The binder, a nanobody, covered a surface formed by three helical stretches, a short strand and neighbouring loops on the large ribosomal subunit protein uL23 from Nitrososphaeria.

Target sequence: MSKETTTKAAASAAEPKKEAPKKEANATAAPTISMTAEEATSLIIAPYVTEKTFNQIEKENKLAFIVAEKASKKEIIEAIQILYEAEATEVNTTRTIRGKKAFVRFKAPEGARDLATKLGLV

Starting binder: EVQLQESGGGLVQAGGSLRLSCAASGSSLINYLLGWYRQAPGKQREVVAVITMGGRATYVDSVKGRFTISRDNAKNTVYLQMNSLKPEDTAVYYCNVINLLNPRYQEWGKGTLVTVSS

Predicted complex (target, then binder):
């Protein structure tokens, strides 16, 4: 099997070109991290609903997820936006025997309930 | 246990168009992230387009403006409209579905060959 084994290296050298300018951004948002859907699926393992986390949906506008150990809070926010189309304002994580849990608060007032309903979790 | 069947591939001249379809059976795709990937001979499979549960699409740069992914949840089907085809688009095209309730599990179709001649 000797053909084609060498061609791949050159194709991966491409860097995306920078887009020209936004205004001085000030932008409190500088979402320079470009995460693909495939990358997002590696970070978000599953939504996590128990009796205790169900109360958080209604009382705290939070939905819990099991996430990868390596996932940072910023990465979790991005991954949630990519997979679920929901904007998070706050993420708290905790490690448990069963894995890393992320408790995600949403910007929209009933965002956690809306997402849980859309996914059939409630 | 979703089963996927692609169709719509074939031979087309450069500048032409094809529409790929991927029909799912066994489960509804409504809670799924859907995508099209392609693999040219001797190369790794690469993402072409992804469409979210809510209908937002993203594309690899080389196909932006030429390809359109869409979904029809009532027909349990995802589509890829490919316009202005180039010889570089020659590949086997695969549909991919990711269950958003368990995203580490995904299913792949068997693939459909698209050949673009110059």
């Amino acid at each position: 099997m000797s053909k084609e084994t060498t061609t791949k290296a050159a194709a991966s050298a491409a860097e995306p070109k920078k887009e020209a300018p936004k205004k001085e951004a000030n932008a409190t948002a500088a979402p320079t991290i470009s995460m693909t859907a495939e990358e997002a699926t590696s970070l978000i393992i599953a939504p996590y609903v128990t009796e205790k986390t169900f109360n958080q949906i209604e009382k705290e506008n939070k939905l819990a997820f099991i996430v990868a150990e390596k996932a940072s809070k910023k990465e979790i926010i991005e991954a949630i936006q990519i997979l679920y189309e929901a904007e998070a304002t706050e993420v708290n994580t905790t490690r448990t025997i069963r894995g890393k849990k992320a408790f995600v608060r949403f910007k929209a007032p009933e965002g956690a309930r809306d997402l849980a309903t859309k996914l059939g979790l409630v | 246990e979703v089963q996927l069947q692609e169709s719509g591939g074939g031979l087309v001249q450069a500048g032409g168009s094809l529409r790929l379809s991927c029909a799912a059976s066994g489960s509804s795709l409504i809670n799924y992230l859907l995508g099209w990937y392609r693999q040219a001979p001797g190369k790794q499979r690469e993402v072409v387009a992804v469409i979210t549960m809510g209908g937002r699409a993203t594309y690899v740069d080389s196909v932006k403006g030429r390809f359109t992914i869409s979904r029809d949840n009532a027909k349990n089907t995802v589509y890829l409209q490919m316009n202005s085809l180039k010889p570089e688009d020659t590949a086997v095209y695969y549909c991919n579905v990711i269950n958003l309730l368990n995203p580490r599990y995904q299913e792949w179709g068997k693939g459909t060959l698209v050949t673009v001649s110059s």

Residues are numbered sequentially along each chain, not by an antibody scheme. All structures and outcomes here were predicted computationally, and remain unverified by experiment. Each design was made from, and compared with, the best one so far, called the parent sequence.

## Design 1: L100M

Leu100, in the binder's CDR3 loop, rested against Leu83 and Tyr84 at the end of a target helix and made a backbone hydrogen bond to Tyr84. The predicted binding outcome for L100M, relative to the parent sequence, was a large loss. The variant could not be placed reliably on the target. Methionine is hydrophobic too, but unbranched and more flexible, so shape probably mattered here.

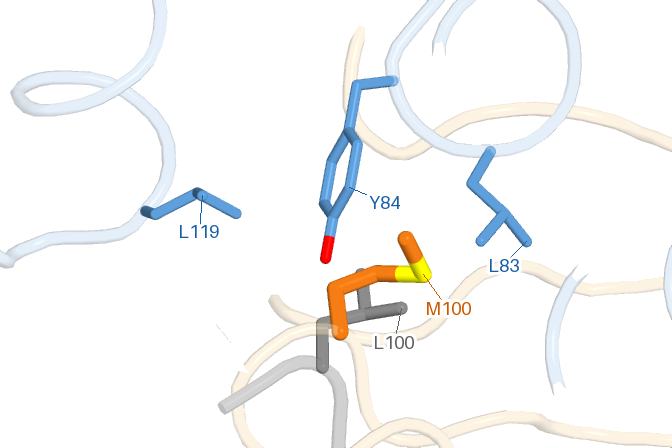
L100M near target Leu83, Tyr84 and Leu119, with the old side chain gray, the new one orange and target residues blue. Each close-up shows one of several predicted models, with close polar atoms joined by dashes; a bond that most other predictions lack is treated as absent in the text.

## Design 2: T52Y

Thr52, in CDR2, touched and hydrogen-bonded to the target's loop residue Glu85. The computed binding outlook for T52Y was positive, and the edit was carried forward. Tyr52 lay against target Tyr84 and Glu85 and hydrogen-bonded to the backbone of Ile82. Its ring likely covered more of the helix end than threonine could, while still offering a hydroxyl.

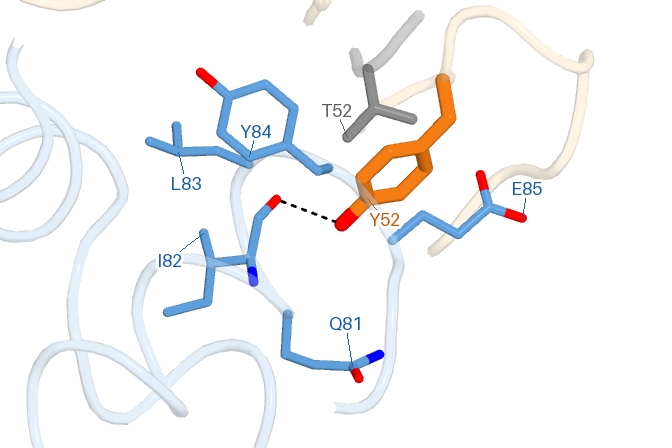
T52Y beside the target stretch from Gln81 to Glu85.

## Design 3: L100F

Binder Leu100, still seated on target Leu83 and Tyr84, became phenylalanine. Predicted binding after L100F was sharply reduced. No dependable pose emerged. With both a flexible chain and a flat ring disfavored, the site seemed to suit leucine's compact, branched shape.

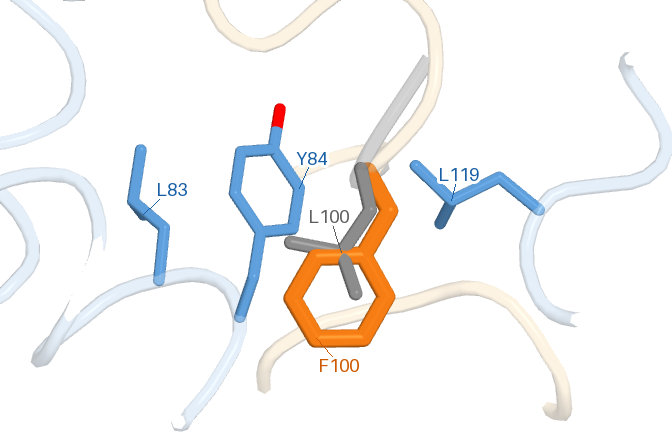
L100F with target Leu83, Tyr84 and Leu119.

## Design 4: I30K + N31L + I98K

In CDR1, Ile30 had no lasting contact and Asn31 only grazed target Lys118 and Leu119. In CDR3, Ile98 lay on target Thr41 and Leu83. Introducing I30K + N31L + I98K raised the predicted affinity, and all three edits entered the parent sequence.

Lys30 made no steady contact either, Leu31 settled on target Leu119, and Lys98 stayed on target Thr41 while forming a salt bridge with Glu38. The pose shifted, bringing binder Tyr37 into a hydrogen bond with target Glu38 and binder Val50 onto target Ala37. Binder Tyr52 lost its bond to target Ile82 and its contact with Glu85, and binder Pro103 left target Leu83. Nonpolar packing and charge pairing could both have helped, but no single edit can take the credit.

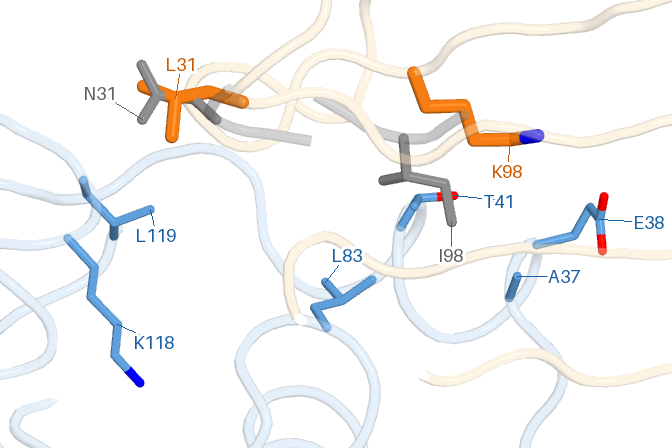
I98K and N31L with target Ala37, Glu38, Thr41, Leu83, Lys118 and Leu119.

## Design 5: R56Y + L101M + P103T

Arg56 in CDR2 only brushed target Glu85. In CDR3, Leu101 touched target Leu119, and Pro103 lay on Thr41, Ile44 and Ile45. Given R56Y + L101M + P103T, the variant was expected to fall far short of the parent sequence in binding.

The binder adopted a different pose. Tyr56 met target Leu83, Tyr84, Lys118 and Leu119, hydrogen-bonding to the Leu83 backbone. Met101 moved to target Val49, and Thr103 to target Ile45 and Ile66. The new contacts apparently did not make up for the arrangement they replaced.

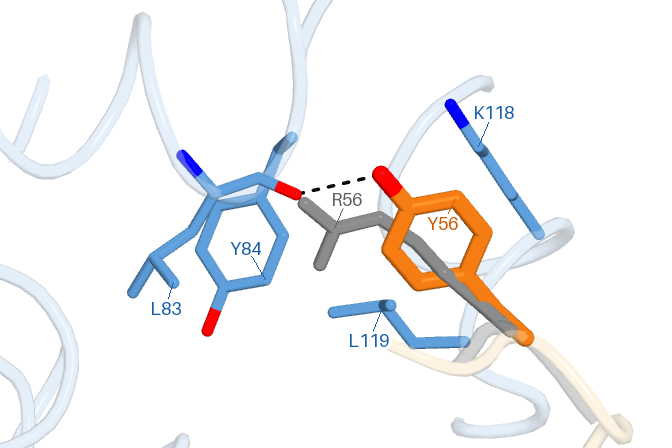
R56Y with target Leu83, Tyr84, Lys118 and Leu119, the earlier binder laid onto the variant's pose.

## Design 6: Y52W

Binder Tyr52 now rested on target Ile82 and Leu83. For Y52W, the modelled outcome was a large loss of binding. The model found no convincing placement. Tryptophan's double ring may have been too broad for the space that held tyrosine.

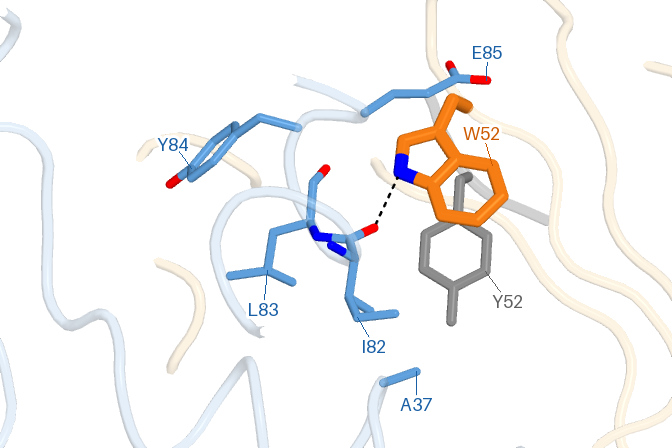
Y52W with target Ala37 and Ile82 through Glu85.

## Design 7: Y52I + M53Y + L101S

Binder Tyr52 touched target Ile82 and Leu83, its neighbour Met53 touched target Lys118 and Leu119, and binder Leu101 also met Leu119. The predicted outlook for Y52I + M53Y + L101S was strongly negative. The pose was too uncertain to interpret. Three packing side chains changed shape together, one becoming small and polar, so their effects could not be separated.

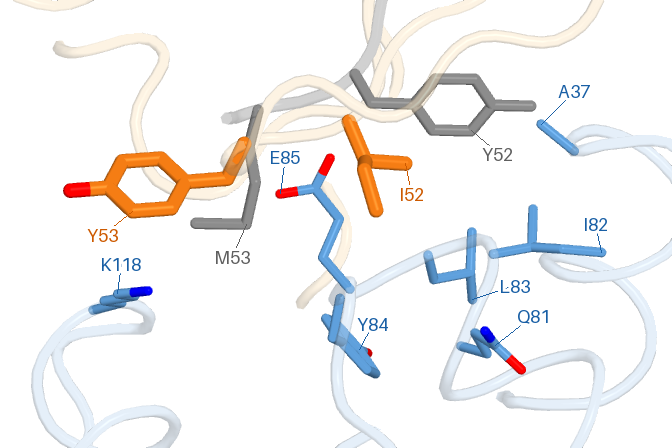
Y52I and M53Y with target Ala37, Gln81 through Glu85, and Lys118.

## Design 8: L31R

Leu31 in CDR1 sat against target Leu119. After L31R, computed binding fell steeply, and no reliable complex was obtained. Arginine would bring a positive charge to a nonpolar contact next to the target's positive Lys118. That mismatch could explain why it fared badly where neutral asparagine and leucine had been accommodated.

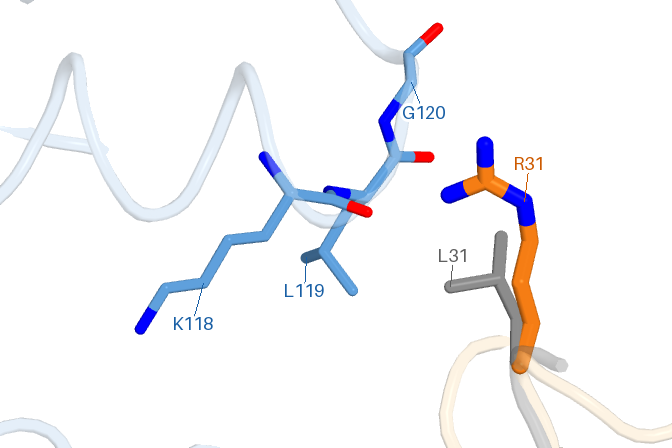
L31R overlaid on the parent pose, with target Lys118, Leu119 and Gly120.

## Design 9: P103L

Pro103 in CDR3 lay across target Thr41, Ile44 and the strand residue Ile45. Introducing P103L greatly raised the predicted affinity, and this design became the parent sequence.

Leu103 kept those contacts and added a backbone-to-backbone hydrogen bond with target Ile45, while binder Tyr52 gained contact with target Ala37. Proline lacks an amide hydrogen and restricts the backbone, so replacing it may have let the loop pair with the strand. Leucine's side chain probably also suited the neighbouring isoleucines.

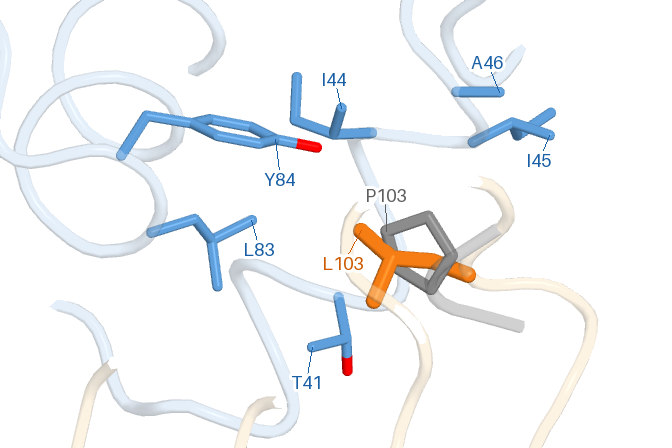
P103L with target Thr41, Ile44, Ile45, Ala46, Leu83 and Tyr84.

## Design 10: L101M

Binder Leu101 touched target Leu119. With L101M, the variant was expected to bind about as well as the parent sequence, which was retained. Met101 reached target Pro47 and Leu121 as well as Leu119, but the wider contact brought no evident benefit. This position appeared to accept either hydrophobic chain, suggesting that L101M alone was not behind the loss in design 5.

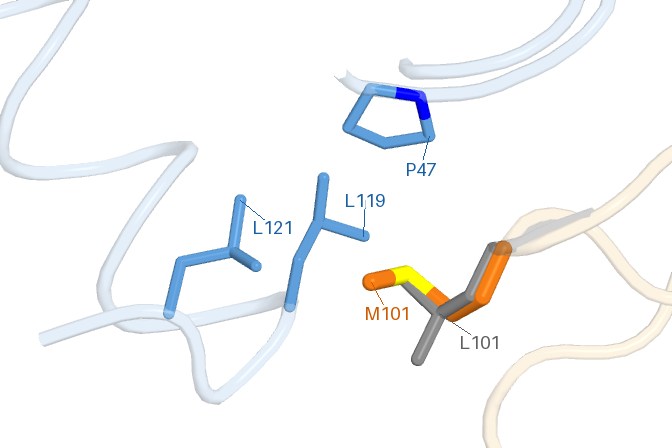
L101M with target Pro47, Leu119 and Leu121.

## Design 11: L31F + L33F + G54F

In CDR1, Leu31 rested on target Leu119, and Leu33 skimmed Ala37, Thr41 and Leu83. Gly54 in CDR2 made a backbone hydrogen bond to target Glu85. The predicted result of L31F + L33F + G54F was a heavy loss in binding.

Phe31 stayed on target Leu119, and Phe33 pressed on Ala37 and Thr41. Phe54 touched target Glu85 and Lys118 but lacked the backbone bond, and binder Met53 lost a contact with target Tyr84. The added rings may have crowded the interface, though none was tested alone.

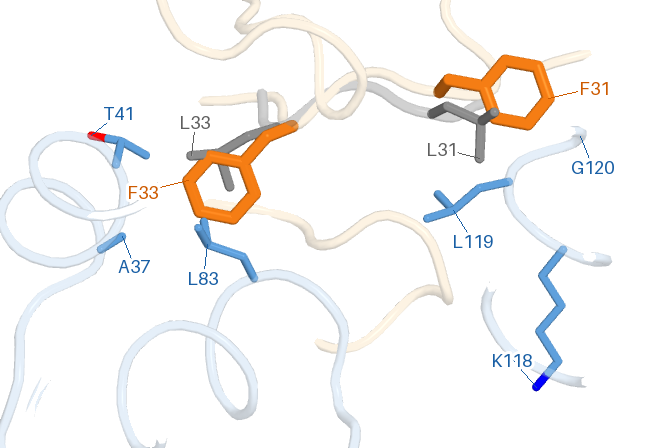
L33F and L31F with target Ala37, Thr41, Leu83, Lys118 and Leu119.

## Design 12: L100F

This edit was tried again on the newer parent sequence, where binder Leu100 still held target Leu83 and Tyr84. The computed outlook for L100F was strongly negative, again without a trustworthy pose. The intervening edits had seemingly made no room for a ring.

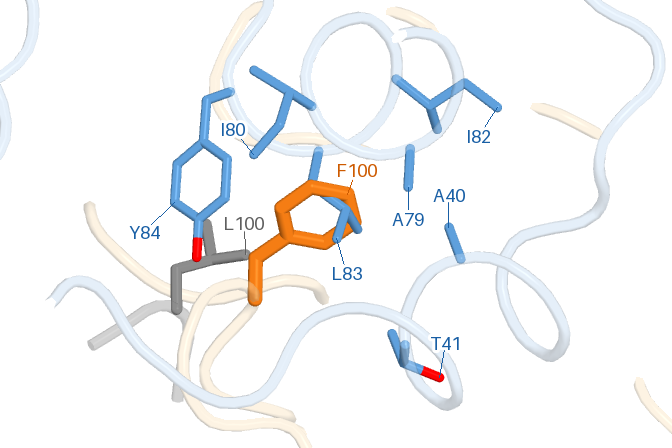
L100F overlaid on the parent pose, with target residues including Thr41, Ile82, Leu83 and Tyr84.

## Design 13: Y52M + G54L + L103V

Binder Tyr52 covered target Ala37, Ile82 and Leu83, and binder Gly54 bonded to Glu85. Binder Leu103 lay on target Thr41, Ile44 and Ile45. Modelled binding after Y52M + G54L + L103V was greatly reduced.

The pose shifted. Met52 touched target Ile82 and Glu85, and Leu54 kept the backbone bond while touching Glu85 and Lys118. Val103 kept its backbone bond to target Ile45 but no longer reached Ile44. Binder Arg56 gained packing and a backbone bond with target Glu85, while binder Met53 left Tyr84 and binder Leu100 left Leu83. Since those backbone bonds survived, lost nonpolar packing was the likelier cost.

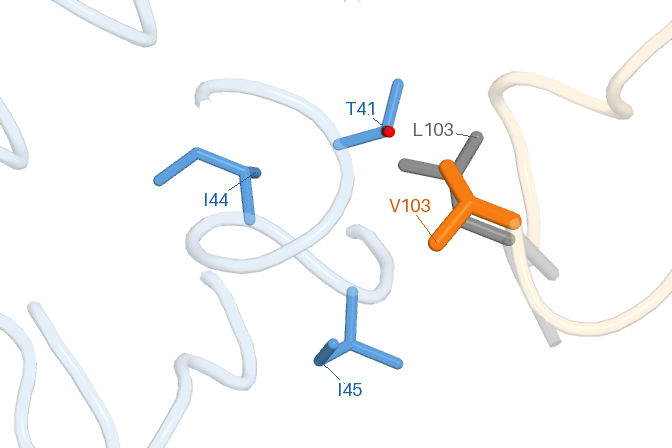
L103V with target Thr41, Ile44 and Ile45, the earlier binder laid onto the variant's pose.

## Design 14: G54D

Binder Gly54 met target Glu85 through its backbone. Introducing G54D lowered the predicted affinity severely, and the binder had no well-defined position. Aspartate could have repelled the glutamate, and any side chain might strain a loop conformation that suits glycine.

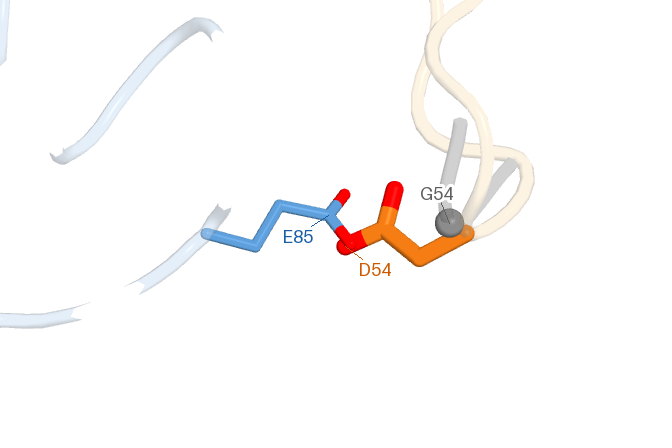
G54D overlaid on the parent pose, with target Glu85.

## Design 15: G54N

The same glycine, with its backbone bond to target Glu85, became asparagine. Given G54N, binding was expected to fall well below that of the parent sequence. Asn54 touched and hydrogen-bonded to target Glu85, but the backbone bond was gone and binder Met53 left target Tyr84. Asparagine is neutral, so charge could not be the whole explanation at this position. Every design with a side chain here fared poorly, pointing to limited room or backbone geometry.

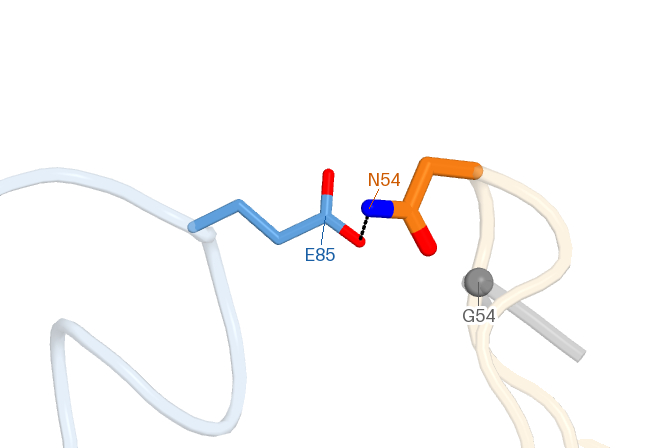
G54N beside target Glu85.

## Design 16: Y52D

Binder Tyr52 spanned target Ala37, Ile82 and Leu83. The computed binding outcome for Y52D was a large loss. Asp52 gave up those contacts and sat against the like-charged target Glu85, which binder Arg56 now also touched. Binder Met53 again lost target Tyr84. Repulsion probably compounded the removal of a well-fitting ring.

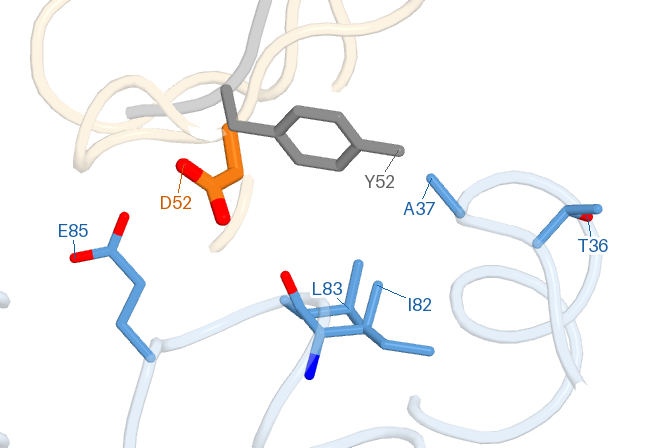
Y52D with target Thr36, Ala37, Ile82, Leu83 and Glu85.

## Design 17: M53P

Met53 in CDR2 bridged target Tyr84, Lys118 and Leu119. The predicted binding outlook for M53P was very unfavorable. Pro53 made no lasting contact with the target. Proline was probably too short to span the two helices, and may also have distorted the loop.

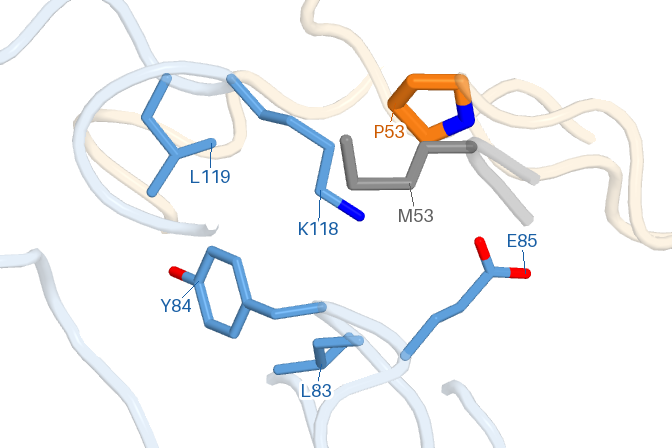
M53P with target Leu83, Tyr84, Glu85, Lys118 and Leu119.

## What this target wants from a binder

Design 9 was the best overall, carrying I30K + N31L + T52Y + I98K + P103L. It was predicted to bind far better than the starting binder, with a confidently modelled interface.

Final binder: EVQLQESGGGLVQAGGSLRLSCAASGSSLKLYLLGWYRQAPGKQREVVAVIYMGGRATYVDSVKGRFTISRDNAKNTVYLQMNSLKPEDTAVYYCNVKNLLNLRYQEWGKGTLVTVSS

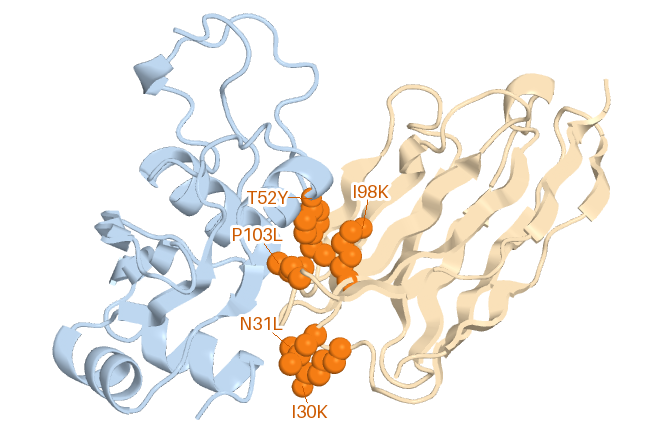
The final complex, with the target pale blue, the binder pale orange and side chains that differ from the start as orange spheres.

The predictions favored closely fitted hydrophobic side chains supported by backbone hydrogen bonds. Around the target's Ile82 to Glu85 stretch, they favored leucine at binder position 100, tyrosine at 52, methionine at 53 and glycine at 54. Along target Thr41, Ile44 and Ile45, they favored leucine at binder position 103, with a backbone free to bond to the strand. Target Leu119 suited nonpolar partners: leucine at binder position 31, and leucine or methionine at 101.

Binder Tyr37 bonded to target Glu38, binder Val50 covered target Ala37, and binder Arg104 lay on target Ile45, though none was varied. Binder Lys98 remained on target Thr41, but its salt bridge was absent from the final model, so the value of its charge stayed uncertain.

The predictions argued against acidic residues near target Glu85 and, on the binder, against arginine at 31, tryptophan at 52, proline at 53, a side chain at 54, and methionine or phenylalanine at 100. Extra contacts alone did not reliably improve predicted binding, especially when existing packing on target Leu83 or Tyr84 was lost.